Editing a nanobody against bacteriophage Gp15

The target is the bacteriophage Gp15 protein from Bacillota, possibly a single domain of it: MFNVLLDKLPTEYEGFPIDSDFQTGIQLWQILEDETLSNYEKNEMCRELLFLDKDEEGNPIELPDIGVALKGVQWFLSEWYKDRTDGEDNSRVMDYDIDQWRIYSAFRTQYGINLNTDKLHFWEFMGLLNTLNECAFTRIAGIRQQKFTKNMSQDERKALKKIKERYALAEEEENSDADEEAIDTFMKYVKQGN

The starting nanobody, numbered sequentially along its chain: QVQLQESGGGLVQAGGSLRLSCAVSGSTVSDYNMDWYRQAPGKQRELVASLSKDGKTDYADSVKGRFTITRDNAKNTVYLQMNSLKPEDTAVYYCHAWRLSGGFFPMFNLYWGQGTQVTVSS

In silico complex, binder last:
Amino acid sequence: MFNVLLDKLPTEYEGFPIDSDFQTGIQLWQILEDETLSNYEKNEMCRELLFLDKDEEGNPIELPDIGVALKGVQWFLSEWYKDRTDGEDNSRVMDYDIDQWRIYSAFRTQYGINLNTDKLHFWEFMGLLNTLNECAFTRIAGIRQQKFTKNMSQDERKALKKIKERYALAEEEENSDADEEAIDTFMKYVKQGN
Amino acid sequence: QVQLQESGGGLVQAGGSLRLSCAVSGSTVSDYNMDWYRQAPGKQRELVASLSKDGKTDYADSVKGRFTITRDNAKNTVYLQMNSLKPEDTAVYYCHAWRLSGGFFPMFNLYWGQGTQVTVSS
């Protein structure tokens, strides 16, 4: 089990060196989401993006087999945080293109980090992203996560619908079946953010 | 826990047919992009066929027109129909499932089957 307080941030997977910069992780996610790419293209592009084809001395090295490579991509994108399981409600709450300036500004102001120029390990980036103090980005992500429920008043539904439309991530932001915890979270944000 | 179980491999004469099955348990097959890979002796694993969760298919050039990937949601199973088999189709065939999850903790989830041997004799 990885613990950032005890372990070094990884720079290899199963002995294969990787490009562990945060931009690699962003690009891997964007490739996997790109509906214009075939699954073959996604798989090969991810292998070539994550794994280095040269060692630190510049000598060529062989990329891992695609089975190992895709496990490495899963590990790199997902293993920075072990408290999630496949199948949890993970409504899409952010997009690195749409939210680029909100994320950039949050890192600039809260951490003194310039994401345009600084080097940052992807797991470091994800840890910091997910521990941001309240800001424009976190409020908007919370709004996108909020679900409609039958217990909402007509006025509450109208208000939630209006603000969700302002910050929508296209058609990928959809209502799930009843999720009262998401509604309770929104009501907390409305009370706090007034 | 998500698991993939392959079946339907075996020995077949050139020109023959086989149908591979990949039964999915612990989750719903339609939530995943489903792939078939194969690994011939001394070679790296290669993609053979893919079926995106939205129903789009893609095939390796070497199998186009001979292989068909399909999904049966009621049986929670993906199939690879292999026709006009050739000795060069001899390999271990692997079922592969993957999907993306959003949220503050984005996840790329993937699962592999154990593989099933297909041997095509001349």
């Amino acid at each position: 089990m990885f613990n950032v307080l005890l372990d070094k941030l990884p720079t290899e997977y199963e002995g294969f060196p990787i490009d562990s910069d945060f931009q690699t992780g962003i690009q891997l996610w964007q490739i996997l989401e790109d509906e214009t790419l075939s699954n073959y293209e996604k798989n090969e592009m991810c292998r070539e993006l994550l794994f280095l084809d040269k060692d630190e001395e510049g000598n060529p090295i062989e990329l891992p087999d695609i089975g190992v490579a895709l496990k490495g991509v899963q590990w790199f994108l997902s293993e920075w945080y072990k408290d999630r399981t496949d199948g949890e409600d993970n409504s899409r709450v952010m997009d690195y293109d749409i939210d680029q300036w909100r994320i950039y500004s949050a890192f600039r102001t809260q951490y003194g980090i310039n994401l345009n120029t600084d080097k940052l390990h992807f797991w470091e980036f994800m840890g910091l992203l997910n521990t941001l103090n309240e800001c424009a980005f976190t409020r908007i992500a919370g709004i996108r996560q909020q679900k409609f429920t039958k217990n909402m008043s007509q006025d509450e539904r109208k208000a939630l619908k209006k603000i969700k439309e302002r910050y929508a991530l296209a058609e990928e932001e959809e209502n799930s079946d009843a999720d009262e915890e998401a509604i309770d979270t929104f009501m907390k944000y409305v009370k706090q953010g007034n | 826990q998500v698991q993939l179980q392959e079946s339907g491999g075996g020995l077949v004469q050139a020109g023959g047919s086989l149908r591979l099955s990949c039964a999915v348990s612990g989750s719903t097959v339609s939530d995943y992009n489903m792939d078939w890979y194969r690994q011939a002796p001394g070679k790296q694993r290669e993609l053979v066929a893919s079926l995106s969760k939205d129903g789009k298919t893609d095939y390796a050039d070497s199998v186009k027109g001979r292989f068909t990937i399909t999904r049966d949601n009621a049986k929670n199973t993906v199939y690879l129909q292999m026709n006009s088999l050739k000795p060069e189709d001899t390999a271990v065939y692997y079922c592969h499932a993957w999907r993306l999850s959003g949220g503050f903790f984005p996840m790329f989830n993937l699962y592999w089957g154990q593989g099933t041997q297909v041997t095509v004799s001349s």

All structures and binding outcomes described here are computed predictions, not measurements.

The first design makes the edit Y111K in CDR3 and is predicted to bind about as well as the starting nanobody. The binder's Tyr111 hydrogen bonds to the target's Asp86, while lysine finds no steady partner, despite a charge that could suit aspartate. That bond appears dispensable, and the start remains the running best.

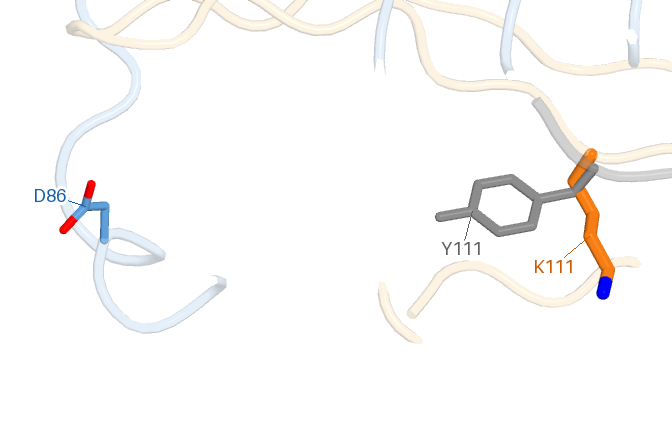
Y111K near the target's Asp86, with the old side chain in gray, the new one in orange and target residues in blue. The close-ups each come from a single predicted structure, whose polar contacts are dashed; some don't hold up in repeat predictions, and the text doesn't count them.

With G102S+G103V+P106T, all in CDR3, the nanobody is predicted to bind far worse. Originally, the backbones of the two glycines hydrogen bond to the target's Arg84 and Ser91, and the proline rests against its Trp29 and Met126. The edited binder cannot be placed with confidence, so there are no new contacts to compare. Glycine and proline both shape loops, and replacing them together may disrupt this one, though no single edit can be blamed.

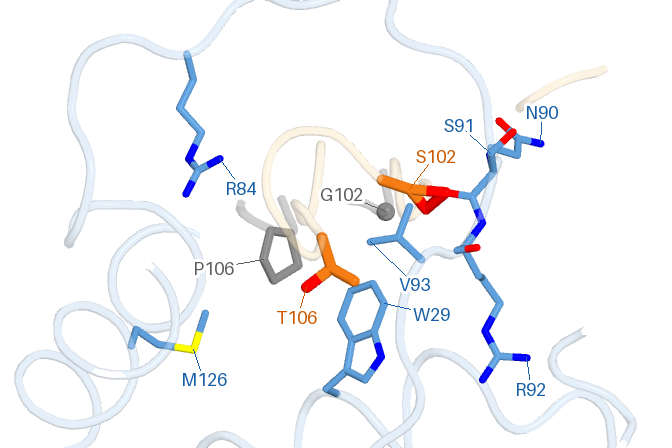
P106T and G102S, with target residues including Trp29, Arg84, Ser91 and Met126.

Next comes L110D in CDR3, which is predicted to bind better. The leucine lies against the target's Leu70, Lys71 and Gln74. Aspartate stays in contact with Leu70 and Lys71, and its backbone now hydrogen bonds to Lys71 and Gln74. The binder's framework residues Gln44 and Arg45 also settle against the target's Asp65. A small polar side chain plausibly suits the lysine and glutamine here better than a purely hydrophobic one. This design becomes the running best.

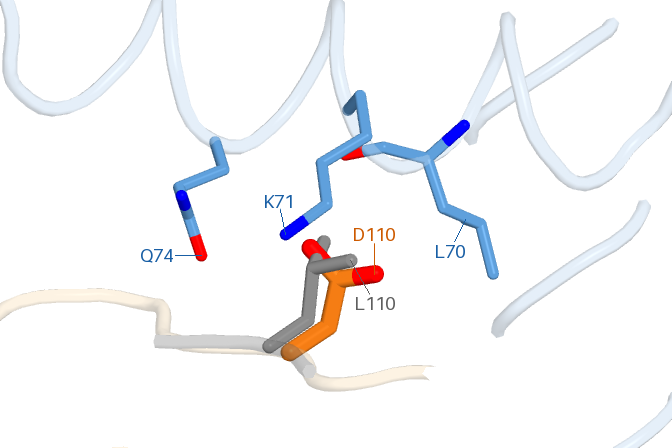
L110D beside the target's Leu70, Lys71 and Gln74.

F104L leaves predicted binding essentially unchanged. In the running best, this CDR3 phenylalanine only grazes the target's Val93, Asn130 and Gln145, and the smaller leucine nestles against Val93. The aromatic ring seems to offer little that leucine cannot supply. The edit is not kept.

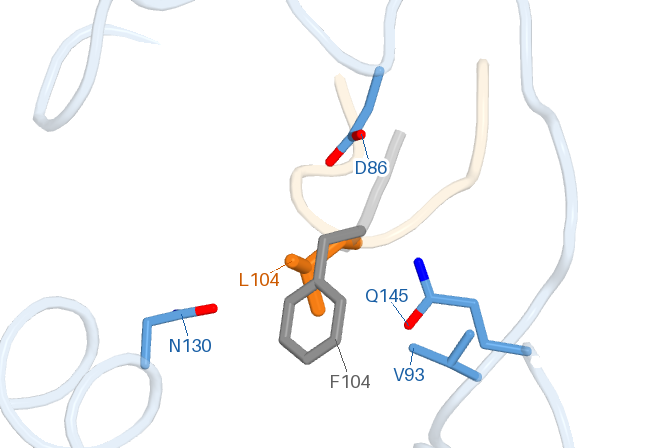
F104L with the target's Asp86, Val93, Asn130 and Gln145.

The design Y32E+F104W+M107Q is also predicted to bind about as well as the running best. Tryptophan at 104 reaches the target's Val93, Thr138 and Ala141 and hydrogen bonds to Asn130. Meanwhile, glutamate at 32 in CDR1 gives up the tyrosine's bond to the target's Asp86, and glutamine at 107 loses the methionine's contact with Arg84. Gains and losses may cancel, or none may matter much. The edits are set aside.

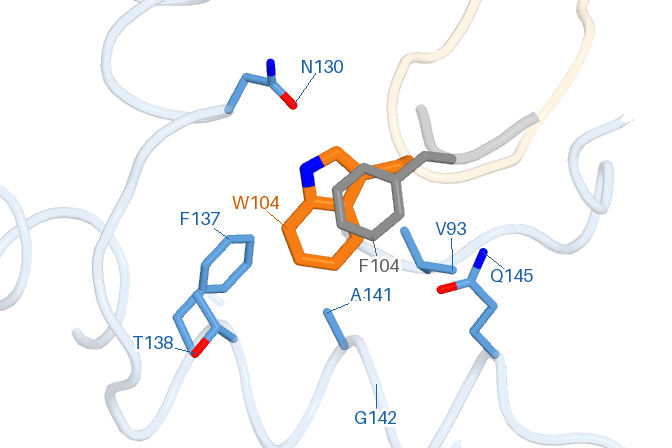
F104W among target residues including Val93, Asn130, Thr138 and Ala141.

N33F, in CDR1, is predicted to bind more weakly. Both asparagine and phenylalanine sit against the target's Asn39, but with the ring present, the binder's Trp98 loses its own contact there. Farther off, the binder's Gln44 and Trp112 let go of the target's Glu62 and Ile66. A bulky hydrophobic group may crowd this polar spot and nudge the nanobody out of position.

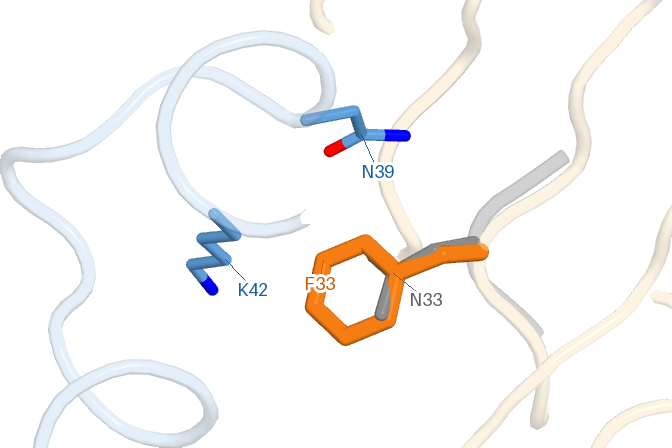
N33F next to the target's Asn39 and Lys42.

For S101T in CDR3, predicted binding holds level. The serine hydrogen bonds to the target's Asp86, whereas threonine merely brushes Trp29 and Glu88. As with the binder's Tyr111, a bond to Asp86 goes at no evident cost, perhaps because water readily replaces it on that target loop. The running best stays the same.

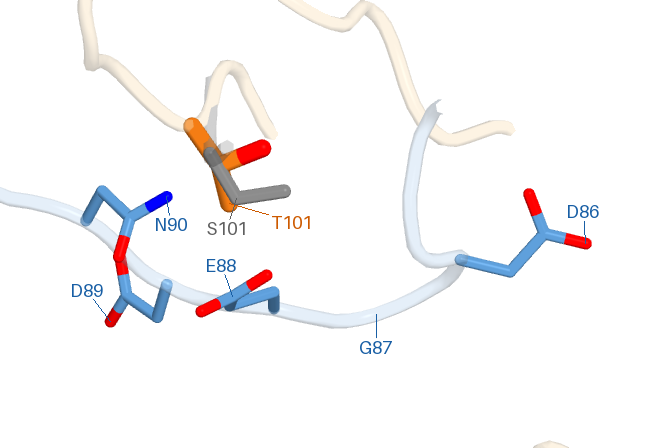
S101T beside the target loop from Asp86 to Asn90.

Combining D58N+F105V+F108M gives a design that is predicted to bind worse. In CDR2, asparagine at 58 moves closer to the target's Ser38. In CDR3, valine at 105 keeps the phenylalanine's contact with the target's Trp80 but no longer reaches Asn130, and methionine at 108 trades Val73 for Leu77 while staying on Leu32 and Gln74. Some framework contacts fade too. Removing both aromatic rings could leave these surfaces less well filled, but the edits are not tested separately.

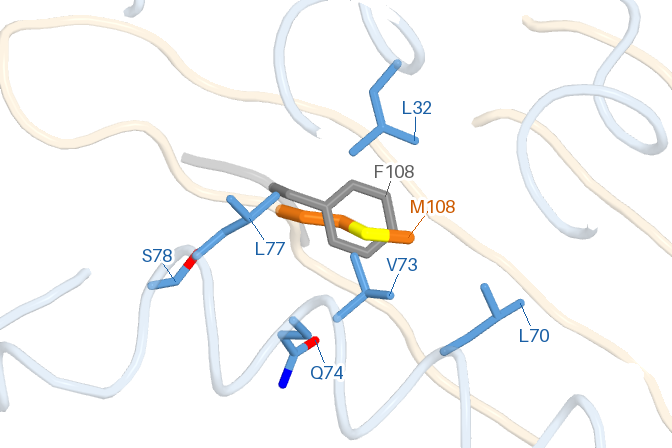
F108M with target residues including Leu32, Val73, Gln74 and Leu77.

G102N is predicted to bind neither better nor worse, and is not carried forward. The glycine now only skims the target's Asp89, Asn90 and Ser91, and asparagine leans on Arg92 instead. Position 102 can evidently take a side chain, which suggests that losing this glycine is not enough to explain the result for G102S+G103V+P106T.

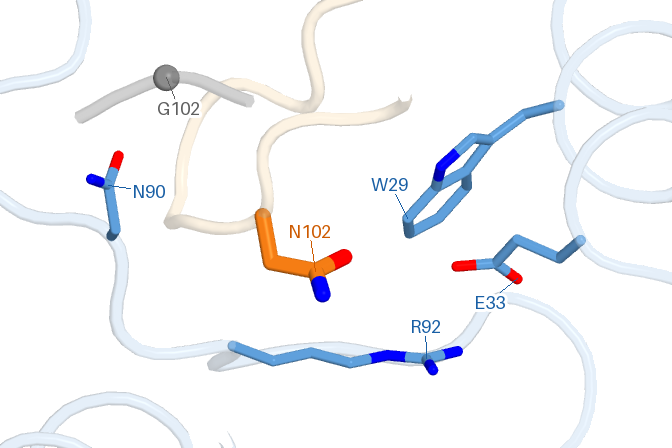
G102N, with the old binder laid onto the new pose, near the target's Trp29, Glu33, Asn90 and Arg92.

With H96K, at the base of CDR3, the nanobody is predicted to bind much more weakly. The histidine makes only glancing contact with the target's Asn43 and Leu70, and lysine retains just the touch on Leu70. Around it, the binder's Asp35 loses its hydrogen bond to the target's Asn43, Asn33 leaves Asn39, and Tyr37 shifts from Ile66 to Leu70. Histidine may support these neighbors in a way that a long, charged side chain cannot.

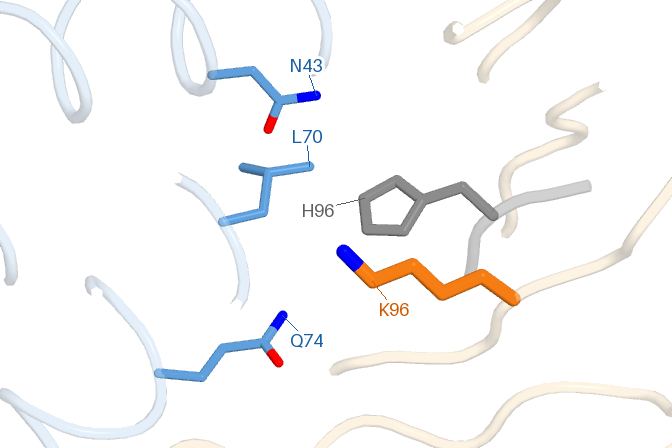
H96K near the target's Asn43, Leu70 and Gln74.

The design S52K+L100I+F104L is predicted to bind more tightly. In CDR2, Ser52 hardly reaches the target's Asn39, but lysine extends along Ser38 and hydrogen bonds to the backbone of Glu35 and Leu37, whose carbonyl oxygens are natural partners for its amino group. Isoleucine at 100 keeps the leucine's contacts with the target's Trp29, Leu32 and Glu33, and leucine at 104 meets Val93 and Gln145. F104L alone made no difference, and the lysine's new bonds are a plausible source of the gain, but neither S52K nor L100I is isolated. All three edits join L110D in the new running best.

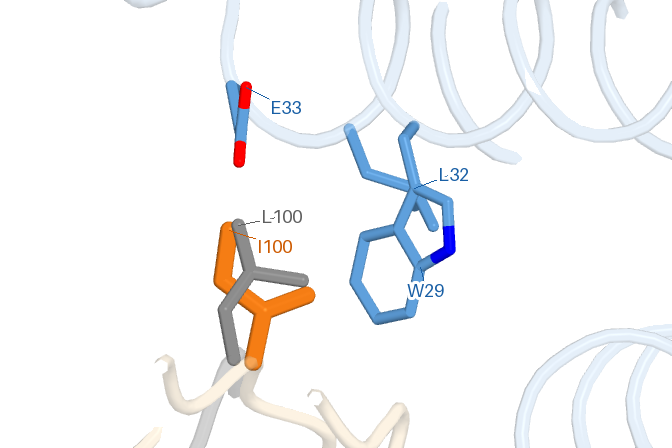
L100I against the target's Trp29, Leu32 and Glu33.

D35G+P106L+F108Y is predicted to bind far worse. The two CDR3 edits add contacts: leucine at 106 reaches the target's Arg92 as well as Trp29, and tyrosine at 108 picks up Trp29 and Leu77. Glycine at 35 in CDR1, however, erases the aspartate's hydrogen bonds to the target's Asn39 and Asn43, and the binder's Lys52 ends up near the like charge of the target's Lys42. The missing bonds are a likely culprit, although losing the proline could also alter the loop.

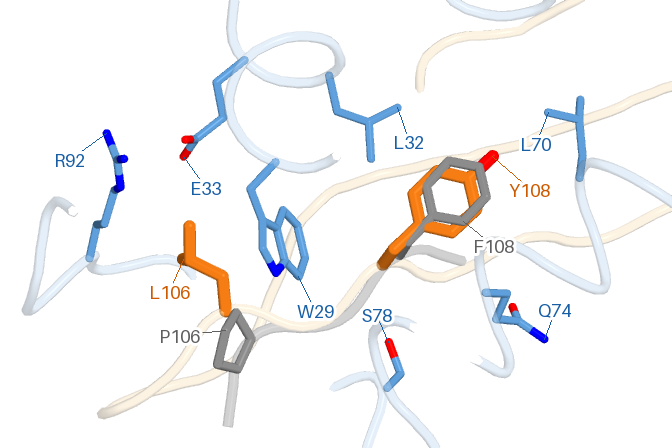
F108Y and P106L, with target residues including Trp29, Leu32, Gln74 and Arg92.

On its own, D35K is predicted to bind much more weakly. Lysine still hydrogen bonds to the target's Asn43 but only rests against Asn39, and the binder's Lys52 slips off the target's Ser38. Together with the glycine design, this suggests that the position needs a short hydrogen bond acceptor that can engage both asparagines. Reversing the charge in the neighborhood of the target's Lys42 may add to the cost.

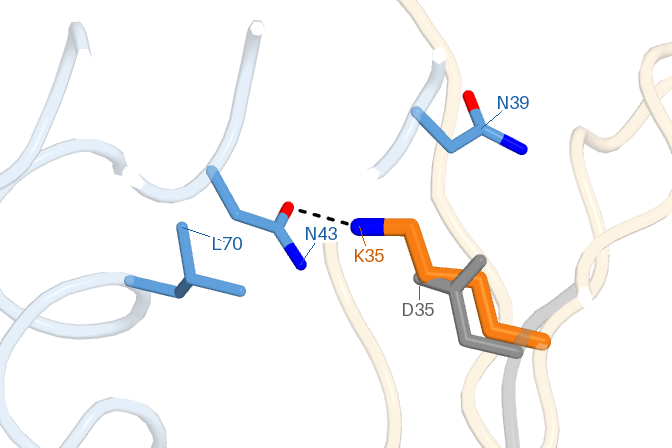
D35K with the target's Asn39, Asn43 and Leu70.

I100V+M107G+N109S shrinks three CDR3 side chains, and the result is predicted to bind far worse. Valine at 100 holds on to the target's Trp29 and Leu32 but falls short of Glu33. Glycine at 107 loses the methionine's contacts with the target's Arg84 and Gly87, while position 109 stays only loosely engaged. The loop's other contacts rearrange, with the binder's Phe105 leaving the target's Tyr81 for Met126 and Leu129. Less bulk and more flexibility may together unsettle CDR3.

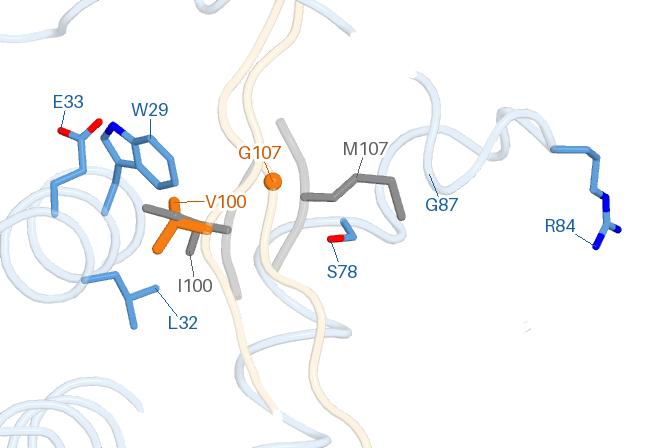
I100V and M107G, with target residues including Trp29, Leu32, Glu33 and Arg84.

M34I, in CDR1, makes no appreciable difference to predicted binding. Methionine and isoleucine alike have only marginal contact with the target's Asn39. This side chain usually points into a nanobody's core, so a hydrophobic swap would be expected to leave the interface alone. It is not retained.

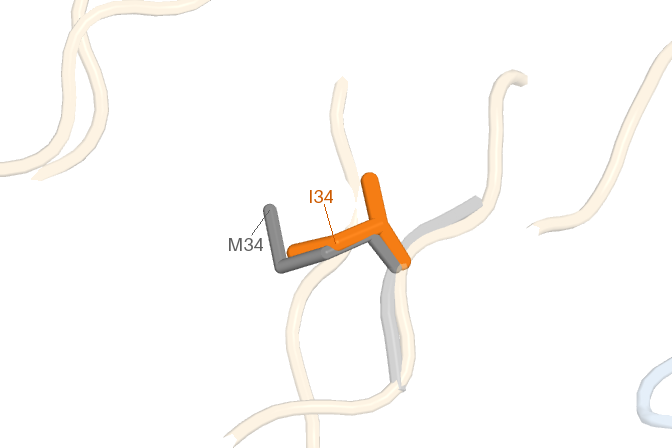
M34I, with no target residue close enough to be drawn.

The edit D110N is predicted to bind better. By now the aspartate forms a salt bridge with the target's Lys71, which asparagine gives up. It keeps the backbone bonds to Lys71 and Gln74, however, and adds side-chain hydrogen bonds to Gln74 and the backbone of Leu70. An amide can both donate and accept hydrogen bonds, so the progression from leucine to aspartate to asparagine suggests that a well-matched polar group matters more here than charge. This is the new running best.

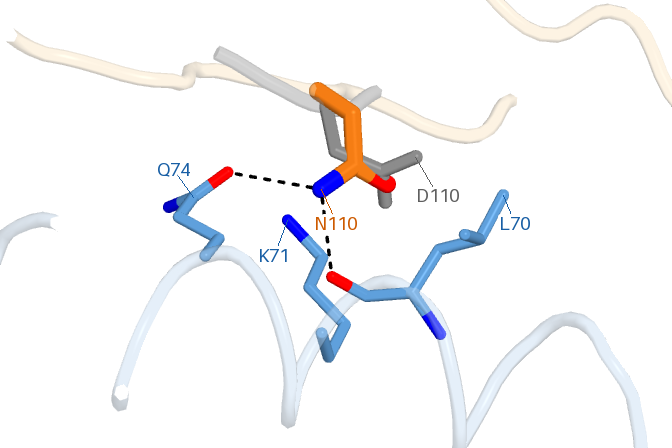
D110N beside the target's Leu70, Lys71 and Gln74.

D31N+W98Q+S101T is predicted to bind about the same. Position 31 in CDR1 has no steady partner either way, and position 101 stays at the fringe of the interface. More surprisingly, Trp98 in CDR3 can give up its contacts with the target's Leu32, Asn39 and Lys42. The replacement glutamine hydrogen bonds to the target's Asn43, and the binder's Asn33 gains a bond to Asn39, which may compensate. None of these edits is kept.

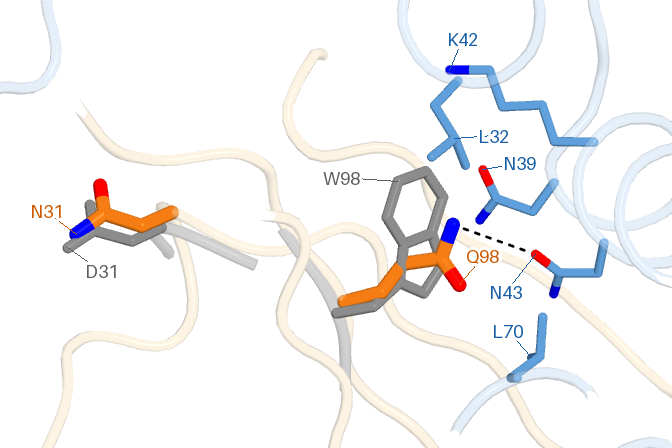
W98Q and D31N, with target residues including Leu32, Asn39, Lys42 and Asn43.

With N109Y, predicted binding is again level with the running best. The CDR3 asparagine only brushes the target's Gln74, and tyrosine adds no more than a light touch on Gly87. The larger ring seems to find no pocket to fill, and the edit is dropped.

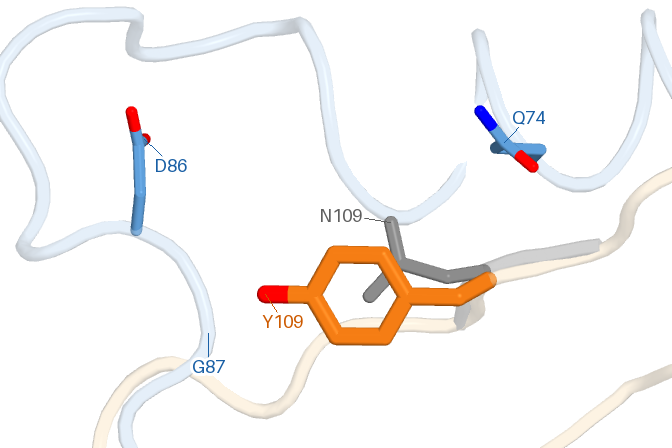
N109Y near the target's Gln74, Asp86 and Gly87.

The best design overall carries S52K+L100I+F104L+L110N. It has a confidently modelled interface and is predicted to bind far better than the start.

Its sequence is: QVQLQESGGGLVQAGGSLRLSCAVSGSTVSDYNMDWYRQAPGKQRELVASLKKDGKTDYADSVKGRFTITRDNAKNTVYLQMNSLKPEDTAVYYCHAWRISGGLFPMFNNYWGQGTQVTVSS

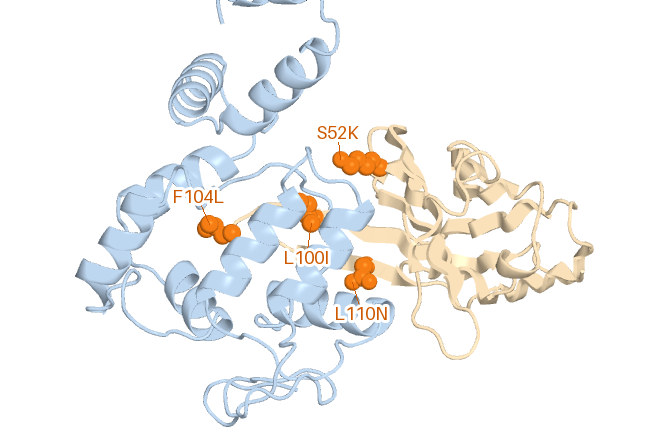
The whole final complex, with the target in pale blue, the binder in pale orange and the side chains that differ from the start as orange spheres.

Against this target, the predictions favor well-placed polar groups around a hydrophobic CDR3. The clearest preferences are aspartate at binder position 35, bonding to the target's Asn39 and Asn43, histidine nearby at 96, and asparagine at 110, bonding to the helix that carries Leu70, Lys71 and Gln74. Lysine at 52, which reaches the target's backbone at Glu35 and Leu37, is favored as part of a combined edit.

In CDR3, the favored design places Ile100, Pro106 and Phe108 on the target's patch around Trp29 and Leu32, Phe105 on Trp80 and Tyr81, and Met107 on Ser78 and Arg84, though these positions were only edited in groups. The binder's framework residues Tyr37, Gln44, Arg45 and Trp112 hold the target's stretch from Glu62 to Gly67 and were never varied. Binder positions 34, 101, 102, 104, 109 and 111 tolerate the single swaps tried, and bonds to the target's Asp86 appear optional. The predictions argue against lysine at 35 or 96, a bulky ring at 33, and removing several of CDR3's loop-shaping or hydrophobic residues at once.